Client: This site on a Flavobacteriales serine hydrolase domain-containing protein mixes greasy side chains with charged and polar ones. How does a minibinder cover the first kind while accommodating the rest?

The target sequence: MANEATQQKLNTQTVFELASVSKQFTAMGIVLLAKQGKLNYDDKMSKYIPELSFYGDITIRHLLHHTAGLPDYMALFEQHWDKTKFAVNQDIVNLMATHQPAVLFQPNEKYEYSNTGYALLGLIIEKASKNPFLPI

The starting binder: SLAAELMSEIRELERFPFPELRRAAREFRREVRRNINDERRLERLAERFLRRLRRILRDLQREIRRQQQ

Here is the predicted structure of the unmutated complex.
């Protein structure tokens, strides 16, 4: 099958750019909820996701800025997830709570781009916006 | 200010090579400019835009999966 540069660029570059758009959507959602007083940037992650309270003092700000030190959830899915099932963000929480993977570093110690952190922010938006007049 | 924060995010969204996203972002930018001093209306507009953006993202993800088959 011939790979046209346009189609391959759309597939490969589109996947990368879509992940970046998803993070901008998530960040905008957090900004709006903070402005509305529905959450604070310094709230602990565990306020919204109590199943992960063993991770201690990770805050929404740490998640936003890629400084939380959370491990990559993809490894958990490769090792423990039935590939025939459709996964949602709560499944990330469930696997992390079950297997308790170690943090990579303490909050604010380093910067490391985190898909895990932004998936958890997405779930935090859902939990914080359960007001009937806030769509997400 | 909410308007300034929204404009910053809109600028990043307009850089992506997705026509429907760019159009939605430009329309939202005009709405923010027209309402720069009405924070309550900006919040309602931002909520509506986030719903539109979520739909656009979902459609793009489905299109990518379709092309990978």
């Amino acid at each position: 099958m011939a790979n046209e540069a346009t189609q391959q660029k759309l597939n490969t570059q589109t996947v990368f750019e879509l992940a970046s758009v998803s993070k901008q959507f998530t960040a905008m959602g957090i900004v709006l909820l903070a402005k509305q007083g529905k959450l604070n940037y310094d709230d602990k992650m565990s306020k919204y996701i109590p199943e992960l309270s063993f991770y201690g003092d990770i805050t929404i700000r740490h998640l936003l800025h890629h400084t939380a030190g959370l491990p990559d959830y993809m490894a958990l899915f490769e090792q423990h997830w039935d590939k025939t099932k459709f996964a949602v963000n709560q499944d990330i929480v469930n696997l992390m709570a079950t297997h308790q993977p170690a943090v990579l570093f303490q909050p604010n110690e380093k910067y490391e781009y985190s898909n895990t952190g932004y998936a958890l922010l997405g779930l935090i938006i859902e939990k914080a916006s359960k007001n009937p007049f806030l769509p997400i | 200010s909410l308007a300034a924060e929204l404009m910053s995010e809109i600028r990043e969204l307009e850089r992506f090579p997705f026509p429907e996203l760019r159009r939605a972002a430009r329309e939202f930018r005009r709405e923010v400019r027209r309402n720069i001093n009405d924070e309550r209306r900006l919040e309602r507009l931002a909520e509506r835009f986030l719903r539109r953006l979520r739909r656009i993202l979902r459609d793009l993800q489905r299109e990518i999966r379709r092309q990978q088959q």

Consultant: We can compare variants, each built on the best so far, the working design. Nothing here has been made or assayed, so structures and binding effects alike are predictions.

Client: Take Glu9→Phe in the binder's first helix and Arg54→Ala in its third. The old residues touch target Met28 and Phe25, respectively.

Consultant: Predicted binding is greatly improved, and both carry forward. Phe9 lies against target Gln24, Phe25 and Met28, while Ala54 meets Phe25 and Pro135. An aromatic ring probably suits this greasy patch better than a carboxylate, though the pair shares the credit.

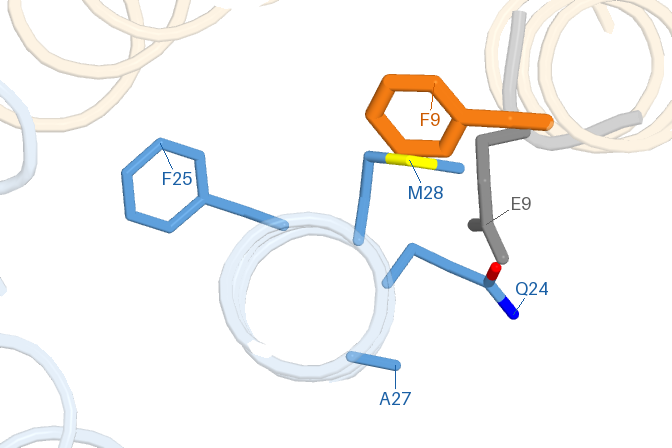
Glu9→Phe beside target Gln24, Phe25 and Met28, with the old side chain gray, the new one orange and target residues blue. These views use one predicted model apiece and draw its polar contacts as dashes; some don't hold up in repeat predictions, and the text doesn't count them.

Client: What about Glu5→Ser with Arg51→Met? Glu5 grazes target Met28 and Val31, and Arg51 rests on target Phe133.

Consultant: This is a much poorer predicted binder. It has no reliable placement on the target, so contacts cannot say which substitution is responsible.

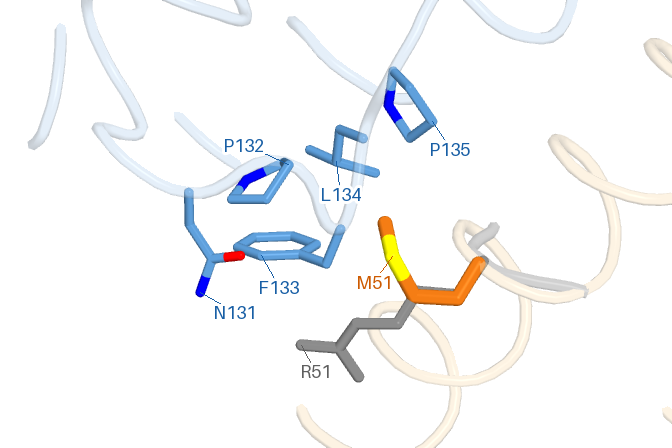
Arg51→Met near target Phe133, with the variant overlaid on the earlier pose.

Client: And Glu5→Asp, at that same light contact, with Phe18→Val? The binder's Phe18 sits in a loop against target Thr14, Glu17 and Leu18.

Consultant: Predicted affinity is lower. Asp5 still brushes the same residues, but Val18 keeps no consistent contact. Valine may be too short to replace the ring.

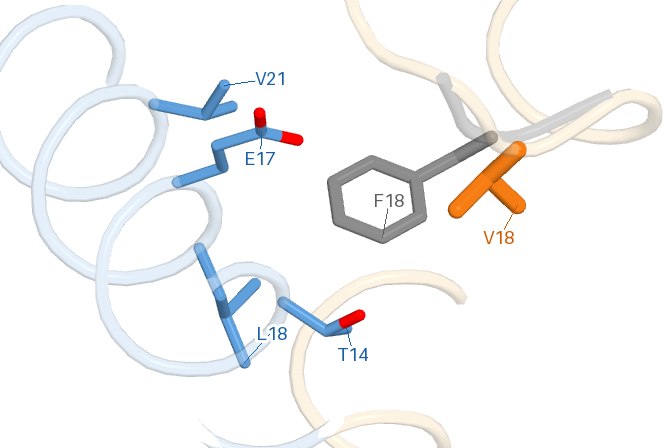
Phe18→Val near target Thr14, Glu17 and Leu18.

Client: Consider Phe9→Trp with Ala54→Glu. Both old residues touch target Phe25, among other neighbors.

Consultant: The pair is expected to hurt badly. Trp9 keeps target Gln24 and Met28 but loses Phe25, and Glu54 keeps Phe25 but loses Pro135. An oversized ring, a charge beside nonpolar surface, or both could be responsible.

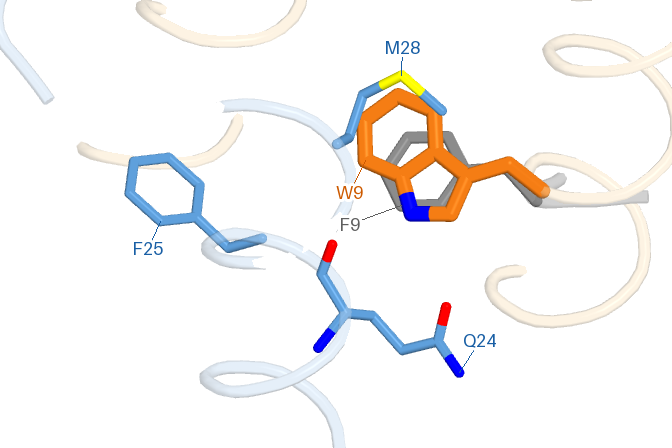
Phe9→Trp beside target Gln24, Phe25 and Met28.

Client: How does Glu5→Tyr fare alone, given that Glu5 only skims target Met28 and Val31?

Consultant: Predicted binding is sharply reduced, and no dependable pose emerges. Glutamate's sparse contacts don't explain why, but a light contact need not mean room for a ring.

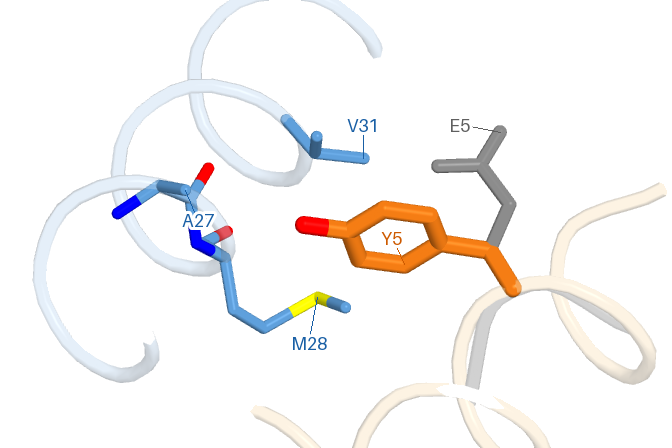
Glu5→Tyr near target Met28 and Val31, with the variant overlaid on the earlier pose.

Client: Suppose Phe9→Trp, on the patch around target Met28, comes with Glu47→Asp. Glu47 hydrogen-bonds to target Gln36 and touches Phe133.

Consultant: Predicted affinity is far lower. Trp9 hydrogen-bonds to the backbone of target Gln24 but again misses Phe25. The shorter Asp47 loses both of glutamate's partners and just grazes Leu32. Tryptophan looks suspect, although neither variant isolates it.

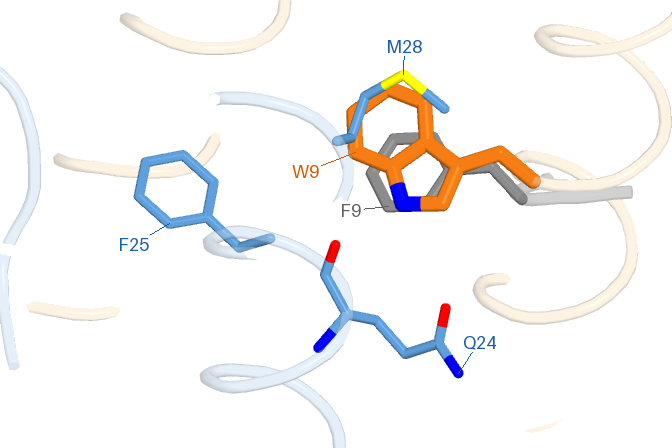
Phe9→Trp near target Gln24, Phe25 and Met28.

Client: What of Phe9→Tyr, on that same patch, with Gln67→Phe? Gln67, near the binder's end, touches target Leu10.

Consultant: That makes a much poorer predicted binder. Tyr9 shifts to target Ala27, Met28 and Val31, Phe67 meets Gln7 and Asn11, and the binder's Ala46 and Leu50 lose target Leu32. The hydroxyl may displace the ring, but Phe67 could also contribute.

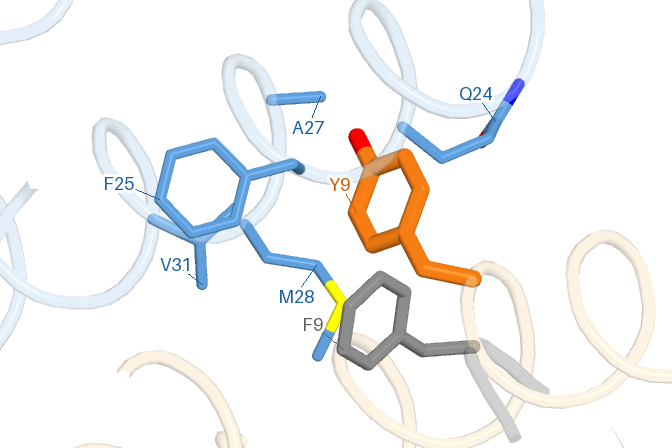
Phe9→Tyr among target Gln24, Phe25, Ala27, Met28 and Val31.

Client: Next is Leu2→Phe, at the start of the first helix, where leucine has only a glancing contact with target Leu32.

Consultant: Predicted binding is improved, and Phe2 joins the working design. It lies against target Val31 and Lys35, probably covering valine and lysine's hydrocarbon stem better than leucine can.

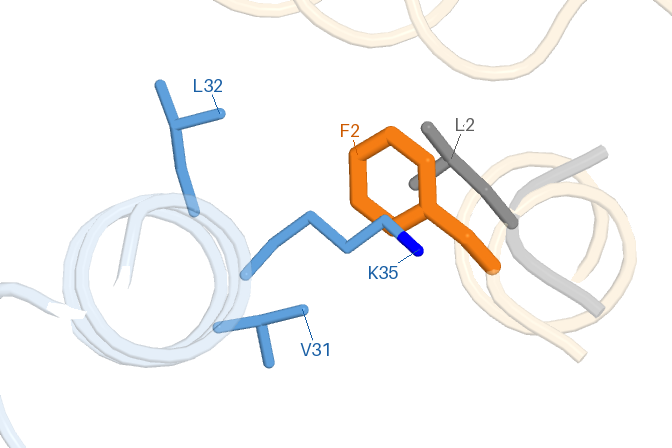
Leu2→Phe beside target Val31, Leu32 and Lys35.

Client: In the third helix, what about Glu43→Ile with Ala46→Leu? Glu43 touches target Lys35 and Gln36, while Ala46 scarcely reaches Leu32.

Consultant: Together they are expected to help, and both are kept. Ile43 rests on target Lys35, and Leu46 spans Met28 and Leu32. Leucine plausibly fills space that alanine leaves empty, though its share of the gain is unknown.

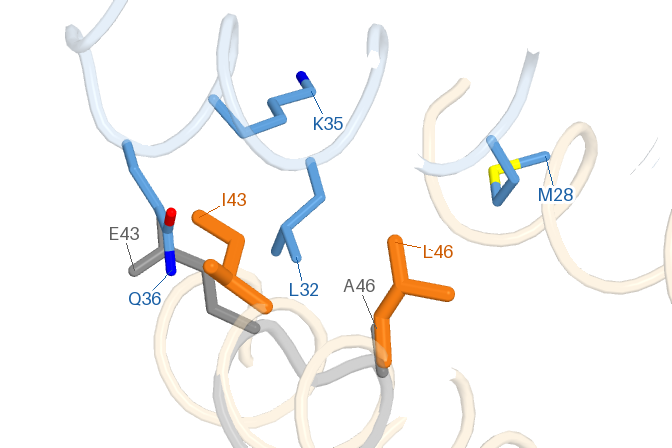
Glu43→Ile and Ala46→Leu near target Met28, Leu32, Lys35 and Gln36.

Client: Phe2 now leans on target Lys35. What does Phe2→Asp do?

Consultant: Predicted affinity is lower. Asp2 forms a salt bridge with that lysine, but the binder's Glu39 loses its own. The variant seems to trade one ion pair for another while giving up the ring's packing.

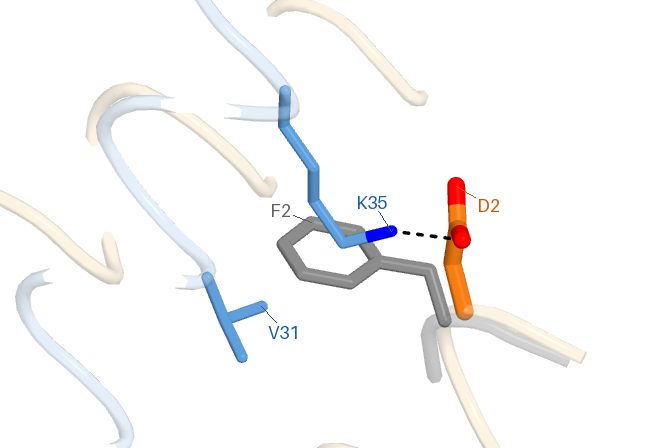
Phe2→Asp near target Val31 and Lys35.

Client: And Ile43→Val with Leu46→Gln? Ile43 contacts target Lys35, and Leu46 covers Met28 and Leu32.

Consultant: Predicted binding is greatly reduced, with no trustworthy pose. Shrinking one side chain and making the other polar probably weakens the hydrophobic contact.

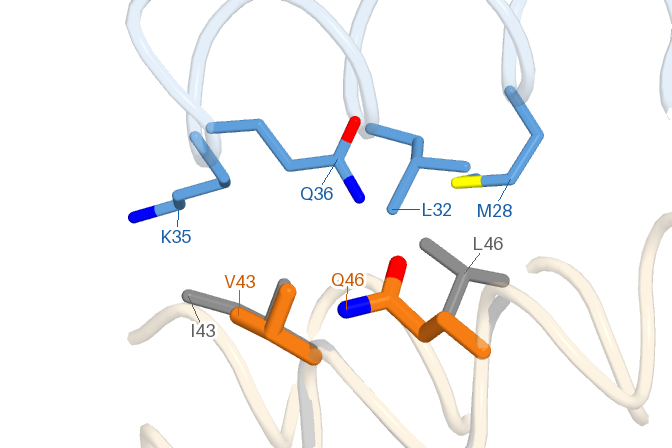
Leu46→Gln and Ile43→Val near target Met28, Leu32 and Lys35, with the variant overlaid on the earlier pose.

Client: How about Ala54→Arg with Gln67→Ala? Ala54 touches target Phe25, and Gln67 now brushes Asn11.

Consultant: Predicted binding is essentially unchanged, so the working design stays. Arg54 meets target Phe25 and Pro135, while Ala67 has no lasting contact. Since arginine returns without evident cost, Phe9 probably supplies most of the first variant's gain.

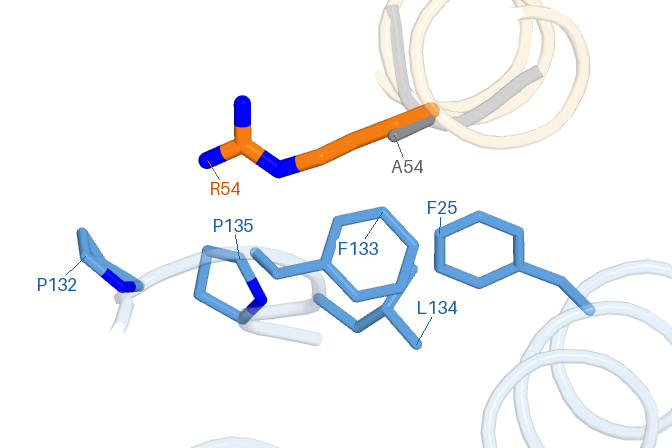
Ala54→Arg near target Phe25 and Pro135.

Client: Take Phe2→Arg with Gln61→Tyr. The old residues lie against target Lys35 and Leu18, respectively.

Consultant: This is a far poorer predicted binder, and its placement is uncertain. Arginine could repel the lysine, or tyrosine could crowd the leucine, but the effects cannot be separated.

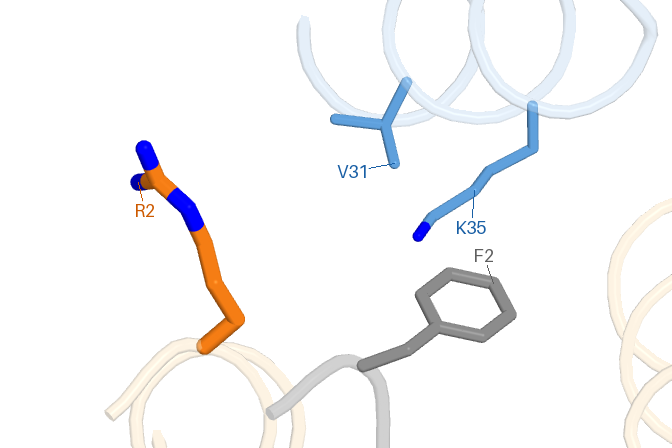
Phe2→Arg near target Val31 and Lys35, with the variant overlaid on the earlier pose.

Client: What about Leu50→Lys with Leu57→Glu? Leu50 touches target Phe25, Met28, Leu32 and Leu134, and Leu57 touches Val21 and Phe25.

Consultant: Predicted affinity is much lower, and the binder adopts a different pose. Lys50 forms a salt bridge with target Glu17, and Glu57 lies on Phe25 and Met28. Burying charges in the original greasy interface is probably too costly.

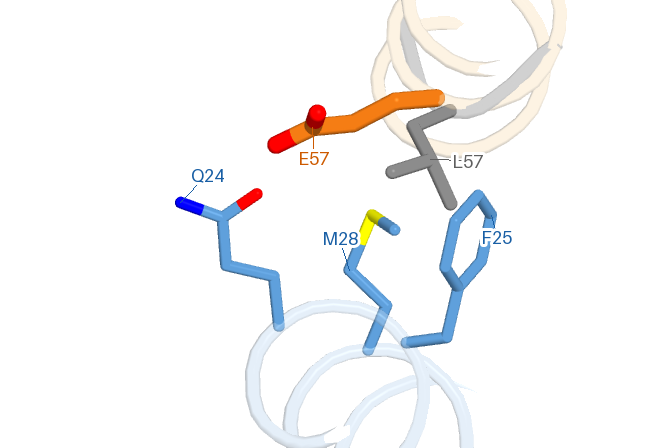
Leu57→Glu near target Gln24, Phe25 and Met28, with the old binder overlaid on the new pose.

Client: And Ile64→Asn, where isoleucine meets target Thr14 and Leu18?

Consultant: Predicted binding is about the same, and Ile64 stays. Asn64 keeps both contacts, although the binder's Gln61 loses target Leu18. This edge may be exposed enough to accept a polar group.

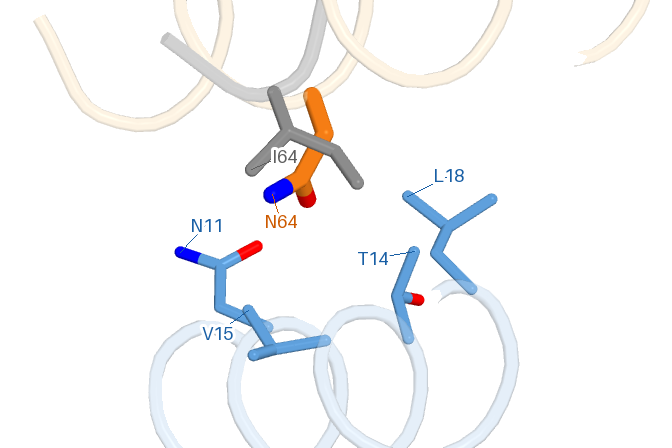
Ile64→Asn beside target Thr14 and Leu18.

Client: What happens with Phe2→Asp plus Leu46→Val? Phe2 rests on target Lys35, and Leu46 on Met28 and Leu32.

Consultant: The pair is expected to hurt greatly, and the pose changes. Asp2 pairs with target Lys35 and touches Leu32, while Val46 only skims Phe25, Gly29 and Leu32. Asp2 alone costs less, suggesting that leucine's reach matters.

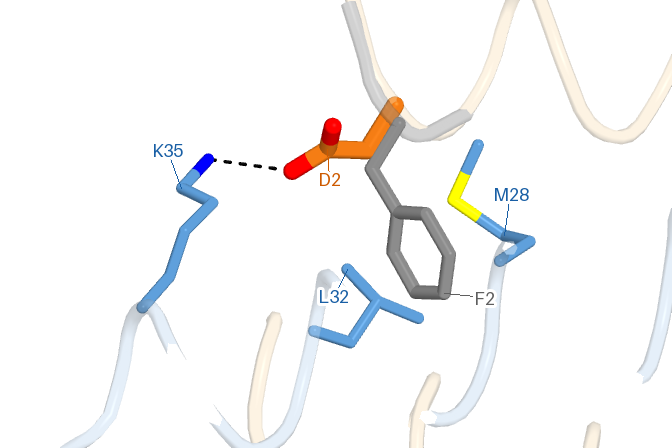
Phe2→Asp near target Leu32 and Lys35, with the old binder overlaid on the new pose.

Client: Which design comes out best?

Consultant: The one carrying Leu2→Phe, Glu9→Phe, Glu43→Ile, Ala46→Leu and Arg54→Ala. It is a far better predicted binder than the start, with a confidently modelled interface.

Its sequence: SFAAELMSFIRELERFPFPELRRAAREFRREVRRNINDERRLIRLLERFLRRLARILRDLQREIRRQQQ

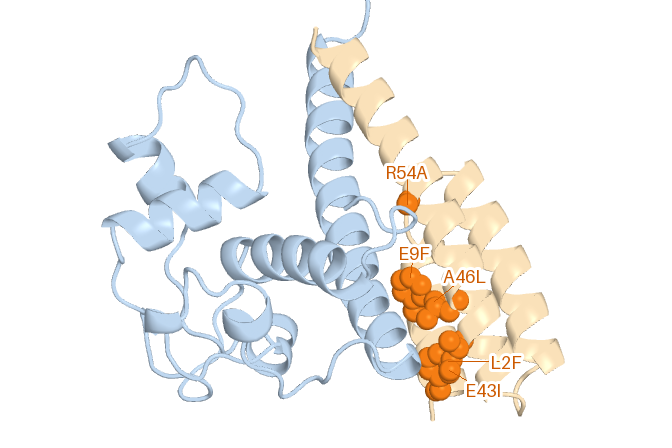
The final complex, with the target pale blue, the binder pale orange and side chains that differ from the start as orange spheres.

Client: So what does this target want from a binder?

Consultant: The predictions favor close hydrophobic cover of target Val21, Phe25, Met28 and Leu32, supplied by phenylalanine at binder position 9 and leucines at 46, 50 and 57. They also favor the binder's Phe18 against target Thr14 and Glu17, and Phe2 and Ile43 along target Lys35. Polar partners sit at the rim, where binder Glu39 pairs with target Lys35 and Glu47 reaches Gln36. Binder positions 54, 64 and 67 appear more tolerant.

Single substitutions argue against aspartate at 2 and tyrosine at 5. With less certainty, because the changes come in pairs, the predictions disfavor tryptophan or tyrosine at 9, shorter side chains at 18, 46 and 47, a polar residue at 46, and charges at 50 and 57.